# A nanobody on the helices of a PPR domain

The surface this nanobody covers is a largely helical face of a PROP1-like PPR domain-containing protein from fabids. Aromatic and aliphatic side chains lie there among serines and charged groups, bordered by short loops. Every structure and effect described here comes from computer prediction rather than measurement.

Target sequence: MAMASSANKKKPKNNQTPESQFSCNLNFYSKSKDLHSAISLYDTALSQSTRLNQHHFNTLLYLCSISLNDPSTKDLSLRYGFRVFDHMVSNGIKTQ

Starting nanobody: EVQLVESGGGLVQAGGSLRLSCVASGIIDSRYSMAWYRQPPGNERDWVATIARFGTSYADSVKGRFTVSRDNAKNTLYLQMNSLEPEDTATYYCWDSKRKIWGQGTLVTVSS

In silico complex, binder last:
């Protein structure tokens, strides 16, 4: 079987749902360490009432934490780190 | 080598408006973000606004007063600053997140 994709389950899934689109874009910006784009993605999702899950919050917080080491993103990392954390807690995301 | 050049700064009275421009010497990649920062005299450089593929974001202190935009055909990033306050006095810098480069800055002085 030359094309066996048994390792990664078939999901040929595109990003049609708002949550799926957010996940895909967030993962891209997290891997490229592009904090500015990630925060714009986050703010846009809030304005559109896109629901975020625990994975989304953890990824945003991680990106903020690693961005503290770069002076060009330190201020932004602190501002959004607190904002994202407060949002996660206020939504009781772990109780759902 | 891409360079960023800010312009449009100057002296303005409180309540006034200014429009800053940041011209890139190369093509702006709209998939990546660009941002404005400012450095008040004697202080650290603070984030002001970001324009990215999916939208814009603003520091709380400038929301509703400042608007970031870009014209990719002209390789130019803009910052429209309205209702200026003395606390907005700073050198304003352009930032390109793809190339991780800064412009040289343009001074804005807001007098009361």
């Amino acid at each position: 079987m030359a094309m066996a994709s048994s390792a990664n389950k078939k999901k040929p899934k595109n990003n049609q749902t708002p949550e799926s689109q957010f996940s895909c874009n967030l993962n891209f910006y997290s891997k490229s360490k592009d904090l500015h784009s990630a925060i714009s993605l986050y703010d846009t999702a809030l304005s559109q009432s896109t629901r975020l899950n625990q994975h989304h919050f953890n990824t945003l917080l991680y990106l903020c934490s690693i961005s503290l080491n770069d002076p060009s993103t330190k201020d932004l990392s602190l501002r959004y780190g607190f904002r994202v954390f407060d949002h996660m807690v206020s939504n009781g995301i772990k109780t759902q | 080598e891409v360079q960023l050049v800010e312009s449009g700064g100057g002296l303005v009275q409180a309540g006034g408006s200014l429009r800053l421009s940041c011209v890139a010497s190369g093509i702006i990649d709209s998939r990546y973000s660009m941002a404005w920062y400012r450095q008040p005299p004697g202080n650290e450089r603070d984030w002001v606004a970001t324009i990215a593929r999916f939208g814009t974001s603003y520091a709380d202190s400038v929301k509703g007063r400042f608007t970031v935009s870009r014209d990719n055909a002209k390789n130019t990033l803009y910052l429209q600053m309205n209702s200026l306050e003395p606390e907005d006095t700073a050198t304003y810098y352009c930032w390109d997140s793809k190339r991780k480069i800064w412009g040289q800055g343009t001074l804005v002085t807001v007098s009361s």

Numbering is sequential along each chain rather than by an antibody scheme. All changes are in the nanobody, and each mutant is built on and compared with the current lead, initially the starting design.

## The edges of the site

F54T replaces a CDR2 phenylalanine that rests against the target's Asn25 and Tyr29. Predicted binding is about the same, and the change is set aside. Threonine still meets Tyr29, and its backbone hydrogen-bonds to target Thr44, which may offset the loss of the ring.

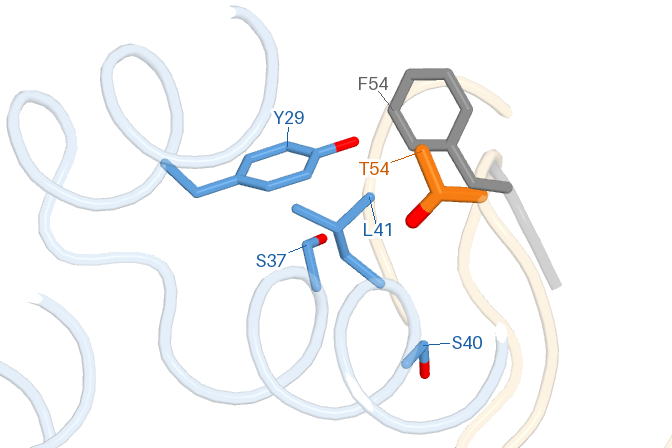
F54T near target Tyr29 and Leu41, with the old binder laid onto the new pose, the old side chain gray, the new one orange and target residues blue. Each close-up shows one of several predicted models, with close polar atoms joined by dashes; the text counts only contacts that most of the models share.

Y32T shortens a CDR1 residue that only grazes target Asp34 and Ser37. Predicted binding hardly moves, so tyrosine stays. Threonine finds no lasting partner, while nanobody Gly55 takes over from Ser57 in bonding to target Ser40, and nanobody Ser97 settles against target His36. The tyrosine seems to contribute little.

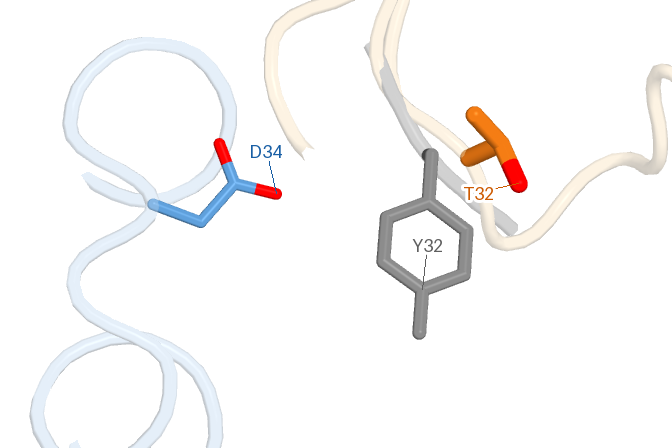
Y32T beside target Asp34.

A59E puts an acid in CDR2, where alanine just reaches target Arg79. The prediction is essentially unchanged, and the current lead stands. Glutamate does form a salt bridge with Arg79, but such pairs often gain little more than it costs to strip water from their charges.

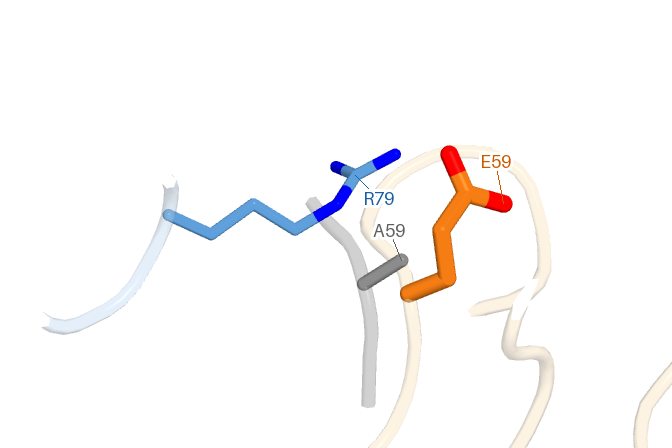
A59E with target Arg79.

## Around Ser37 and Ser40 of the target

S57D/S97R introduces charges in CDR2 and CDR3. Nanobody Ser57 hydrogen-bonds to target Ser40 and Asp43, while Ser97 brushes target Asp34 and His36. Predicted binding is far weaker, with no reliable docking arrangement. An aspartate facing Asp43 could be repelled, though the arginine may be equally responsible.

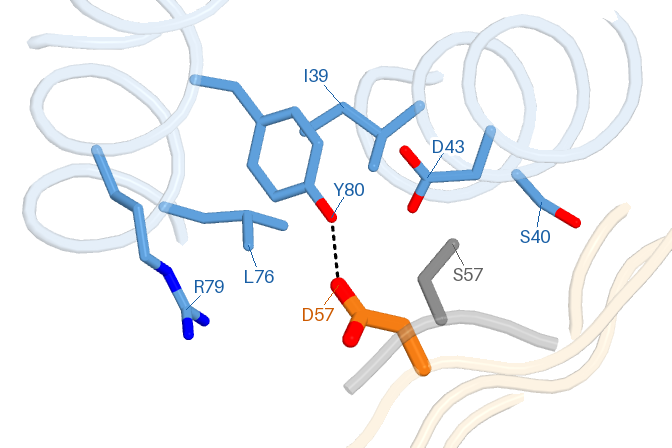
S57D among target Ser40, Asp43 and Arg79.

G55Q adds a side chain to a CDR2 glycine in faint contact with target Ser40 and Thr44. The mutant has weaker predicted binding and an uncertain placement. Glycine may be needed for a close approach to the helix, or for a backbone turn that other residues adopt less readily.

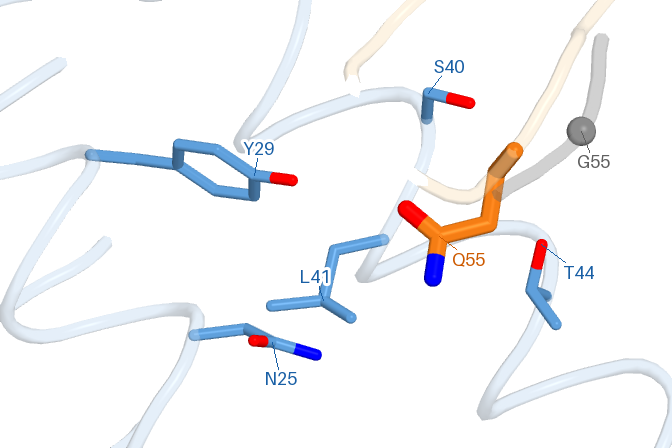
G55Q near target Ser40, Leu41 and Thr44.

S33P/K100D alters CDR1 Ser33, which hydrogen-bonds to target Asp34 and Ser37 and lies against His36, and CDR3 Lys100, which skims target Lys33. Much weaker binding is predicted, and no dependable complex emerges. Proline lacks a backbone NH and could distort the loop, but its effect cannot be separated from the charge reversal.

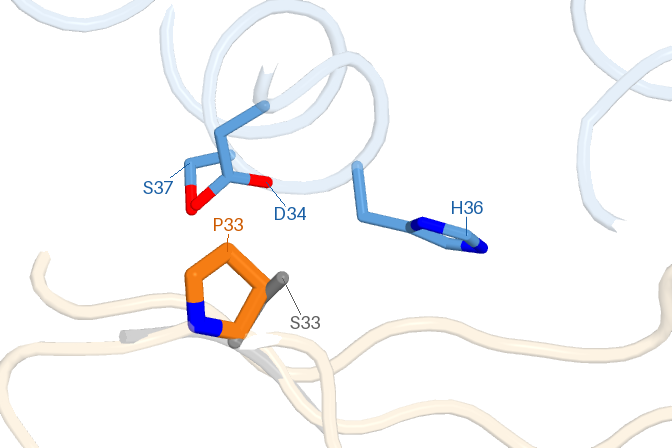
S33P by target Asp34, His36 and Ser37, with the mutant laid onto the earlier pose.

S33A/A52D removes the hydroxyl from that same serine and replaces CDR2 Ala52, which sits against target Ser37. Predicted binding becomes far weaker, leaving the orientation unresolved. Lost hydrogen bonds or a carboxylate forced against the helix could each account for this.

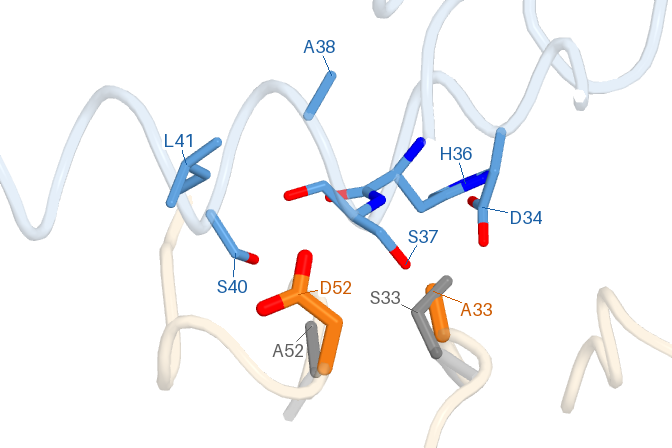
S33A/A52D near target Asp34, His36, Ser37 and Ser40, with the mutant laid onto the earlier pose.

G55V places a branched hydrophobic group at the glycine near target Ser40 and Thr44. Here predicted binding is much weaker, without a trustworthy pose. Since polar glutamine is also unfavorable, the likely problem is space or backbone shape.

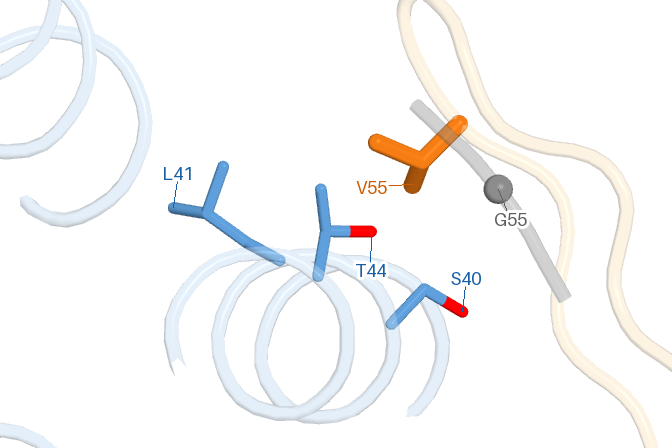
G55V near target Ser40, Leu41 and Thr44.

## CDR1 and the aromatic patch

R31G/A35F changes two CDR1 residues with marginal contacts, Arg31 to target Tyr29 and Ala35 to target His36. The pair makes predicted binding far weaker, and the model cannot place the nanobody with confidence. Glycine might loosen the loop, or phenylalanine might crowd His36.

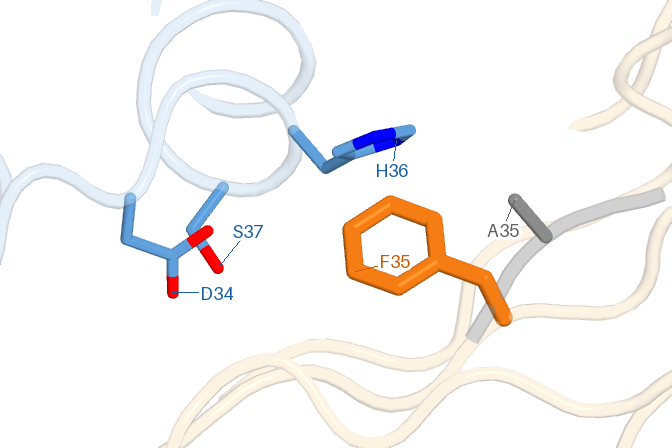
A35F near target Asp34, His36 and Ser37.

R31V/Y32F makes CDR1 more hydrophobic where arginine grazes target Tyr29 and tyrosine grazes target Asp34 and Ser37. Predicted binding is stronger, and this mutant becomes the current lead. Both new side chains pack against target Phe28, the Val31 backbone hydrogen-bonds to Tyr29, and Phe32 also meets Asp34. Nanobody Ser33 gains a backbone bond to Asp34, while nanobody Ser57 and Asp60 lose their links to target Ser40 and Arg83. Covering Phe28 with nonpolar groups probably outweighs those losses, although neither change can be credited alone.

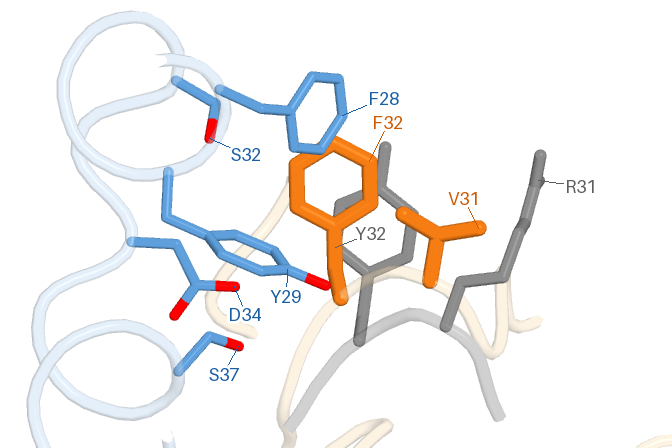
R31V/Y32F with target Phe28, Tyr29 and Asp34.

## Where the loops meet the helices

A52K puts a long, positive side chain in place of an alanine that now only brushes target Ser37 and Ser40. Far weaker binding is predicted, with no convincing complex. Together with the aspartate mutant, this suggests a gap too narrow for larger groups of either charge.

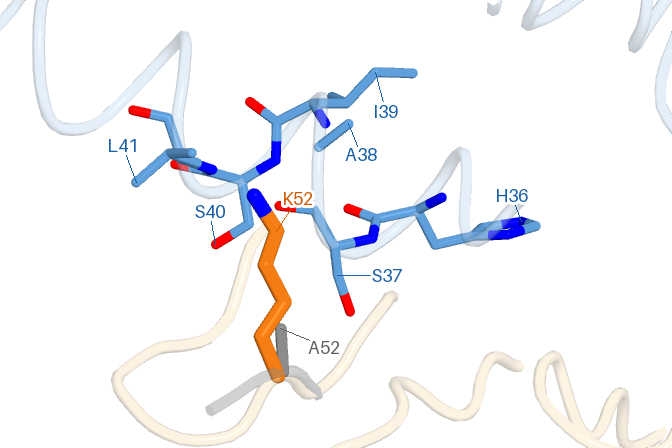
A52K near target His36, Ser37 and Ser40, with the mutant laid onto the earlier pose.

A52G removes the methyl group from the same spot beside target Ser37 and Ser40. It gives stronger predicted binding and is carried forward. Glycine itself scarcely reaches Ser40, but nanobody Phe54 now packs against target Thr44 and the Asp60 salt bridge to target Arg83 returns, while nanobody Ser33 loses its bonds to target Asp34. The extra room may let CDR2 seat better.

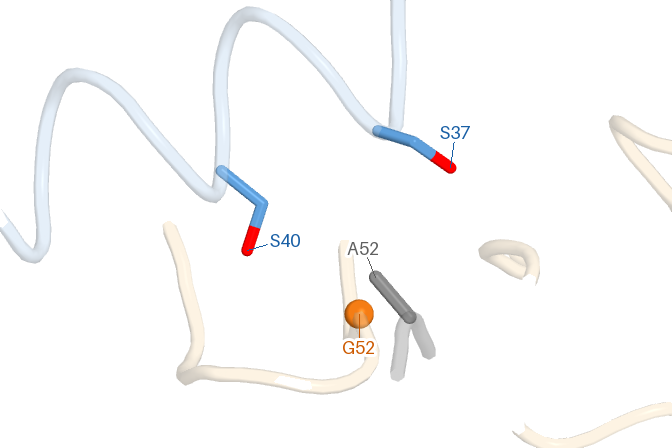
A52G beside target Ser37 and Ser40.

G52L/R53Y replaces that glycine, in slight contact with target Ser40, and its neighbor, in slight contact with target Tyr29. Predicted binding turns much weaker and the docking becomes uncertain. Leucine fits the pattern of crowding at position 52, but tyrosine may also be at fault.

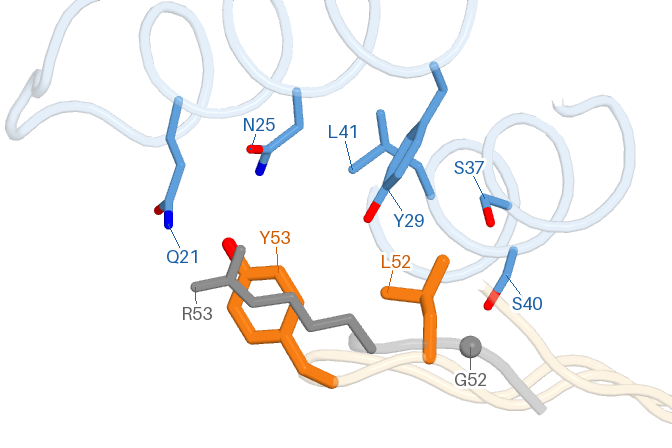
G52L/R53Y near target Tyr29, Ser37 and Ser40.

S33R/G55H enlarges two small residues. Nanobody Ser33 lies against target His36 and hydrogen-bonds to Ser37, and the Gly55 backbone bonds to target Ser40. The result is far weaker predicted binding and no reliable pose. Histidine may repeat the earlier difficulty at position 55, and arginine may not fit against the helix.

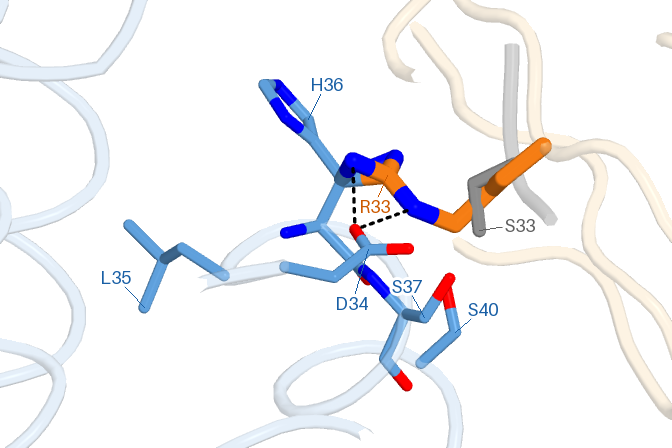
S33R near target Asp34, His36 and Ser37.

S33A, now on its own, deletes the hydroxyl that bonds to both the side chain and backbone of target Ser37. Predicted binding grows stronger, making this the current lead. Alanine keeps the packing against His36 and Ser37 and the backbone bond to Ser37, and nanobody Gly52 gains a backbone bond to target Ser40. A close fit apparently matters more than the hydroxyl. This also points to aspartate as the trouble in S33A/A52D, though that mutant has a different background.

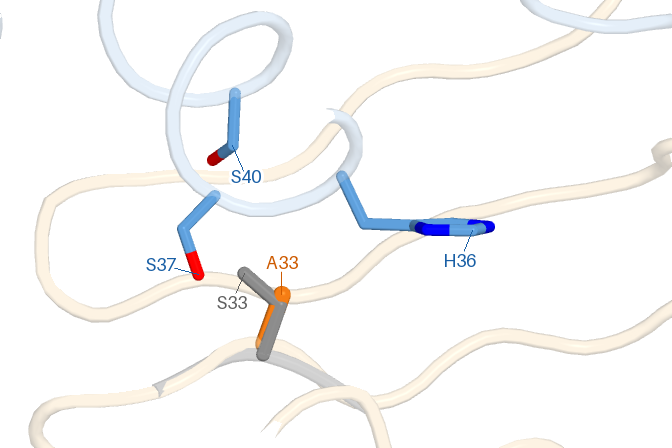
S33A with target His36, Ser37 and Ser40.

T56N exchanges a CDR2 threonine that lightly touches target Ser40 and Asp43. There is no appreciable difference in predicted binding, so threonine remains. Asparagine makes no persistent contact, as expected of a peripheral position.

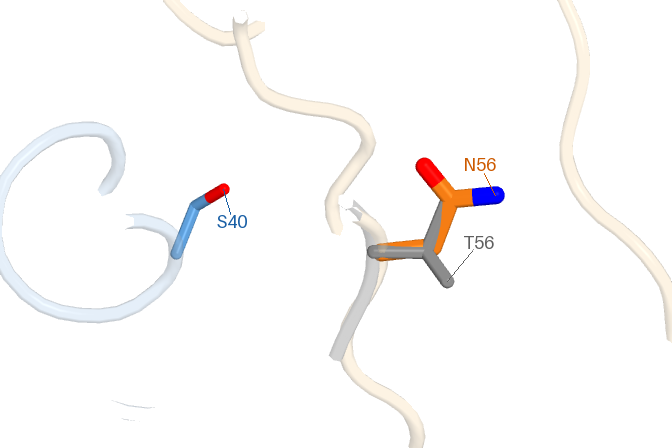
T56N near target Ser40.

R53W substitutes a large aromatic group for an arginine at the fringe of target Asn25 and Tyr29. Predicted binding is far weaker, and the model settles on no clear arrangement. The arginine's sparse contacts do not explain this, but both mutants with a ring here fare badly, perhaps because a rigid group is harder to accommodate.

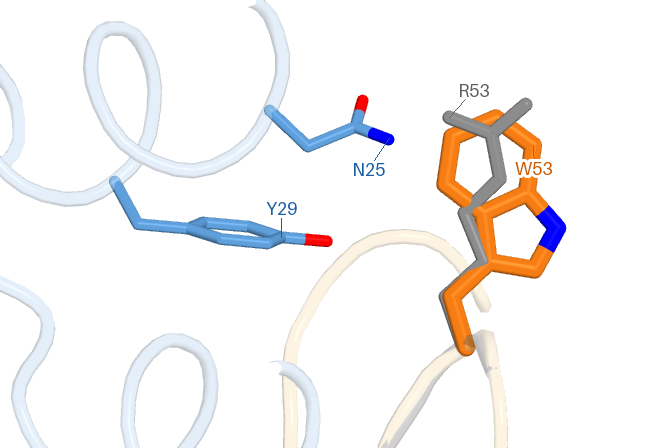
R53W near target Asn25 and Tyr29, with the mutant laid onto the earlier pose.

## The surface beside His36

T50L changes a CDR2 threonine that packs against target His36. Stronger binding is predicted, and the change is kept. Leucine holds on to His36 and also reaches target Ile39, Ser40 and Leu76. Nanobody Tyr37, Phe54 and Ser97 gain packing with target Thr73, Tyr29 and His36 respectively, while Gly52 loses its bond to Ser40. The longer nonpolar side chain probably fills a hydrophobic space that threonine leaves open.

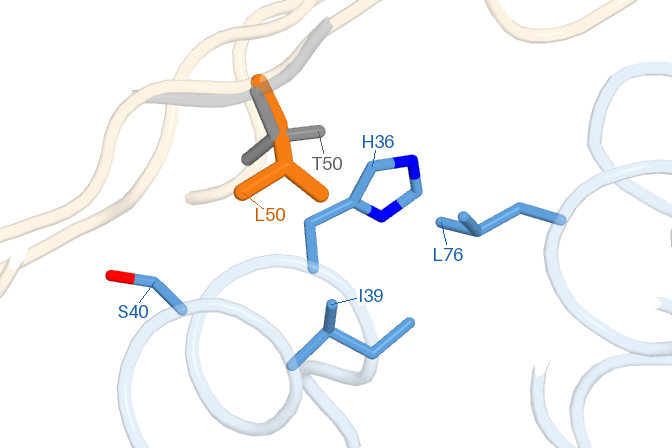
T50L among target His36, Ile39, Ser40 and Leu76.

## What this surface asks of a binder

The best design overall carries R31V/Y32F/S33A/T50L/A52G. It has a confidently modelled interface and far stronger predicted binding than the starting nanobody.

Final nanobody: EVQLVESGGGLVQAGGSLRLSCVASGIIDSVFAMAWYRQPPGNERDWVALIGRFGTSYADSVKGRFTVSRDNAKNTLYLQMNSLEPEDTATYYCWDSKRKIWGQGTLVTVSS

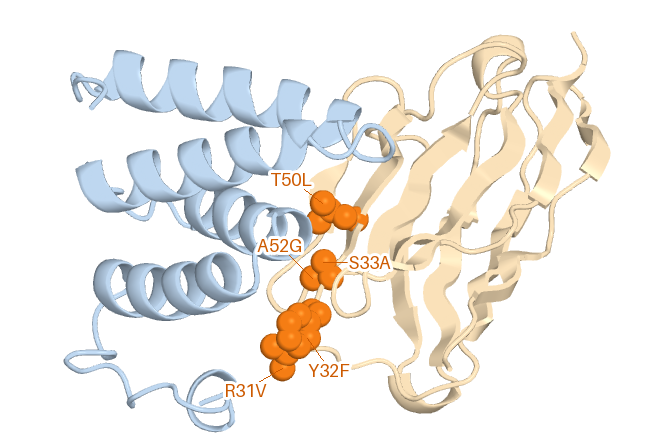
The final complex, with the target pale blue, the nanobody pale orange and side chains that differ from the start as orange spheres.

Target His36 is central to the modelled complex, surrounded by nanobody Ala33, Tyr37, Leu50, Trp95 and Ser97. Framework Trp47 lies against target Leu76, Arg79 and Tyr80, and Trp102 against Ser72 and Thr73. Nanobody Ser57 and Asp60 add polar links to target Asp43 and Arg83. Several of these positions are never varied, so their importance rests on contacts alone.

The predictions favor nonpolar side chains where the target offers nonpolar partners: valine and phenylalanine together at nanobody positions 31 and 32 over target Phe28, and leucine at 50 beside target Ile39 and Leu76. Against target Ser37 and Ser40 they favor very small residues, with alanine at nanobody position 33 and glycine at 52 and 55. Positions 54, 56 and 59 tolerate the replacements tried, and an added salt bridge to target Arg79 brings no clear predicted gain. They disfavor bulk or charge at 52, a side chain at 55 and tryptophan at 53, and they suggest caution with large residues at 33 or an acid facing target Asp43.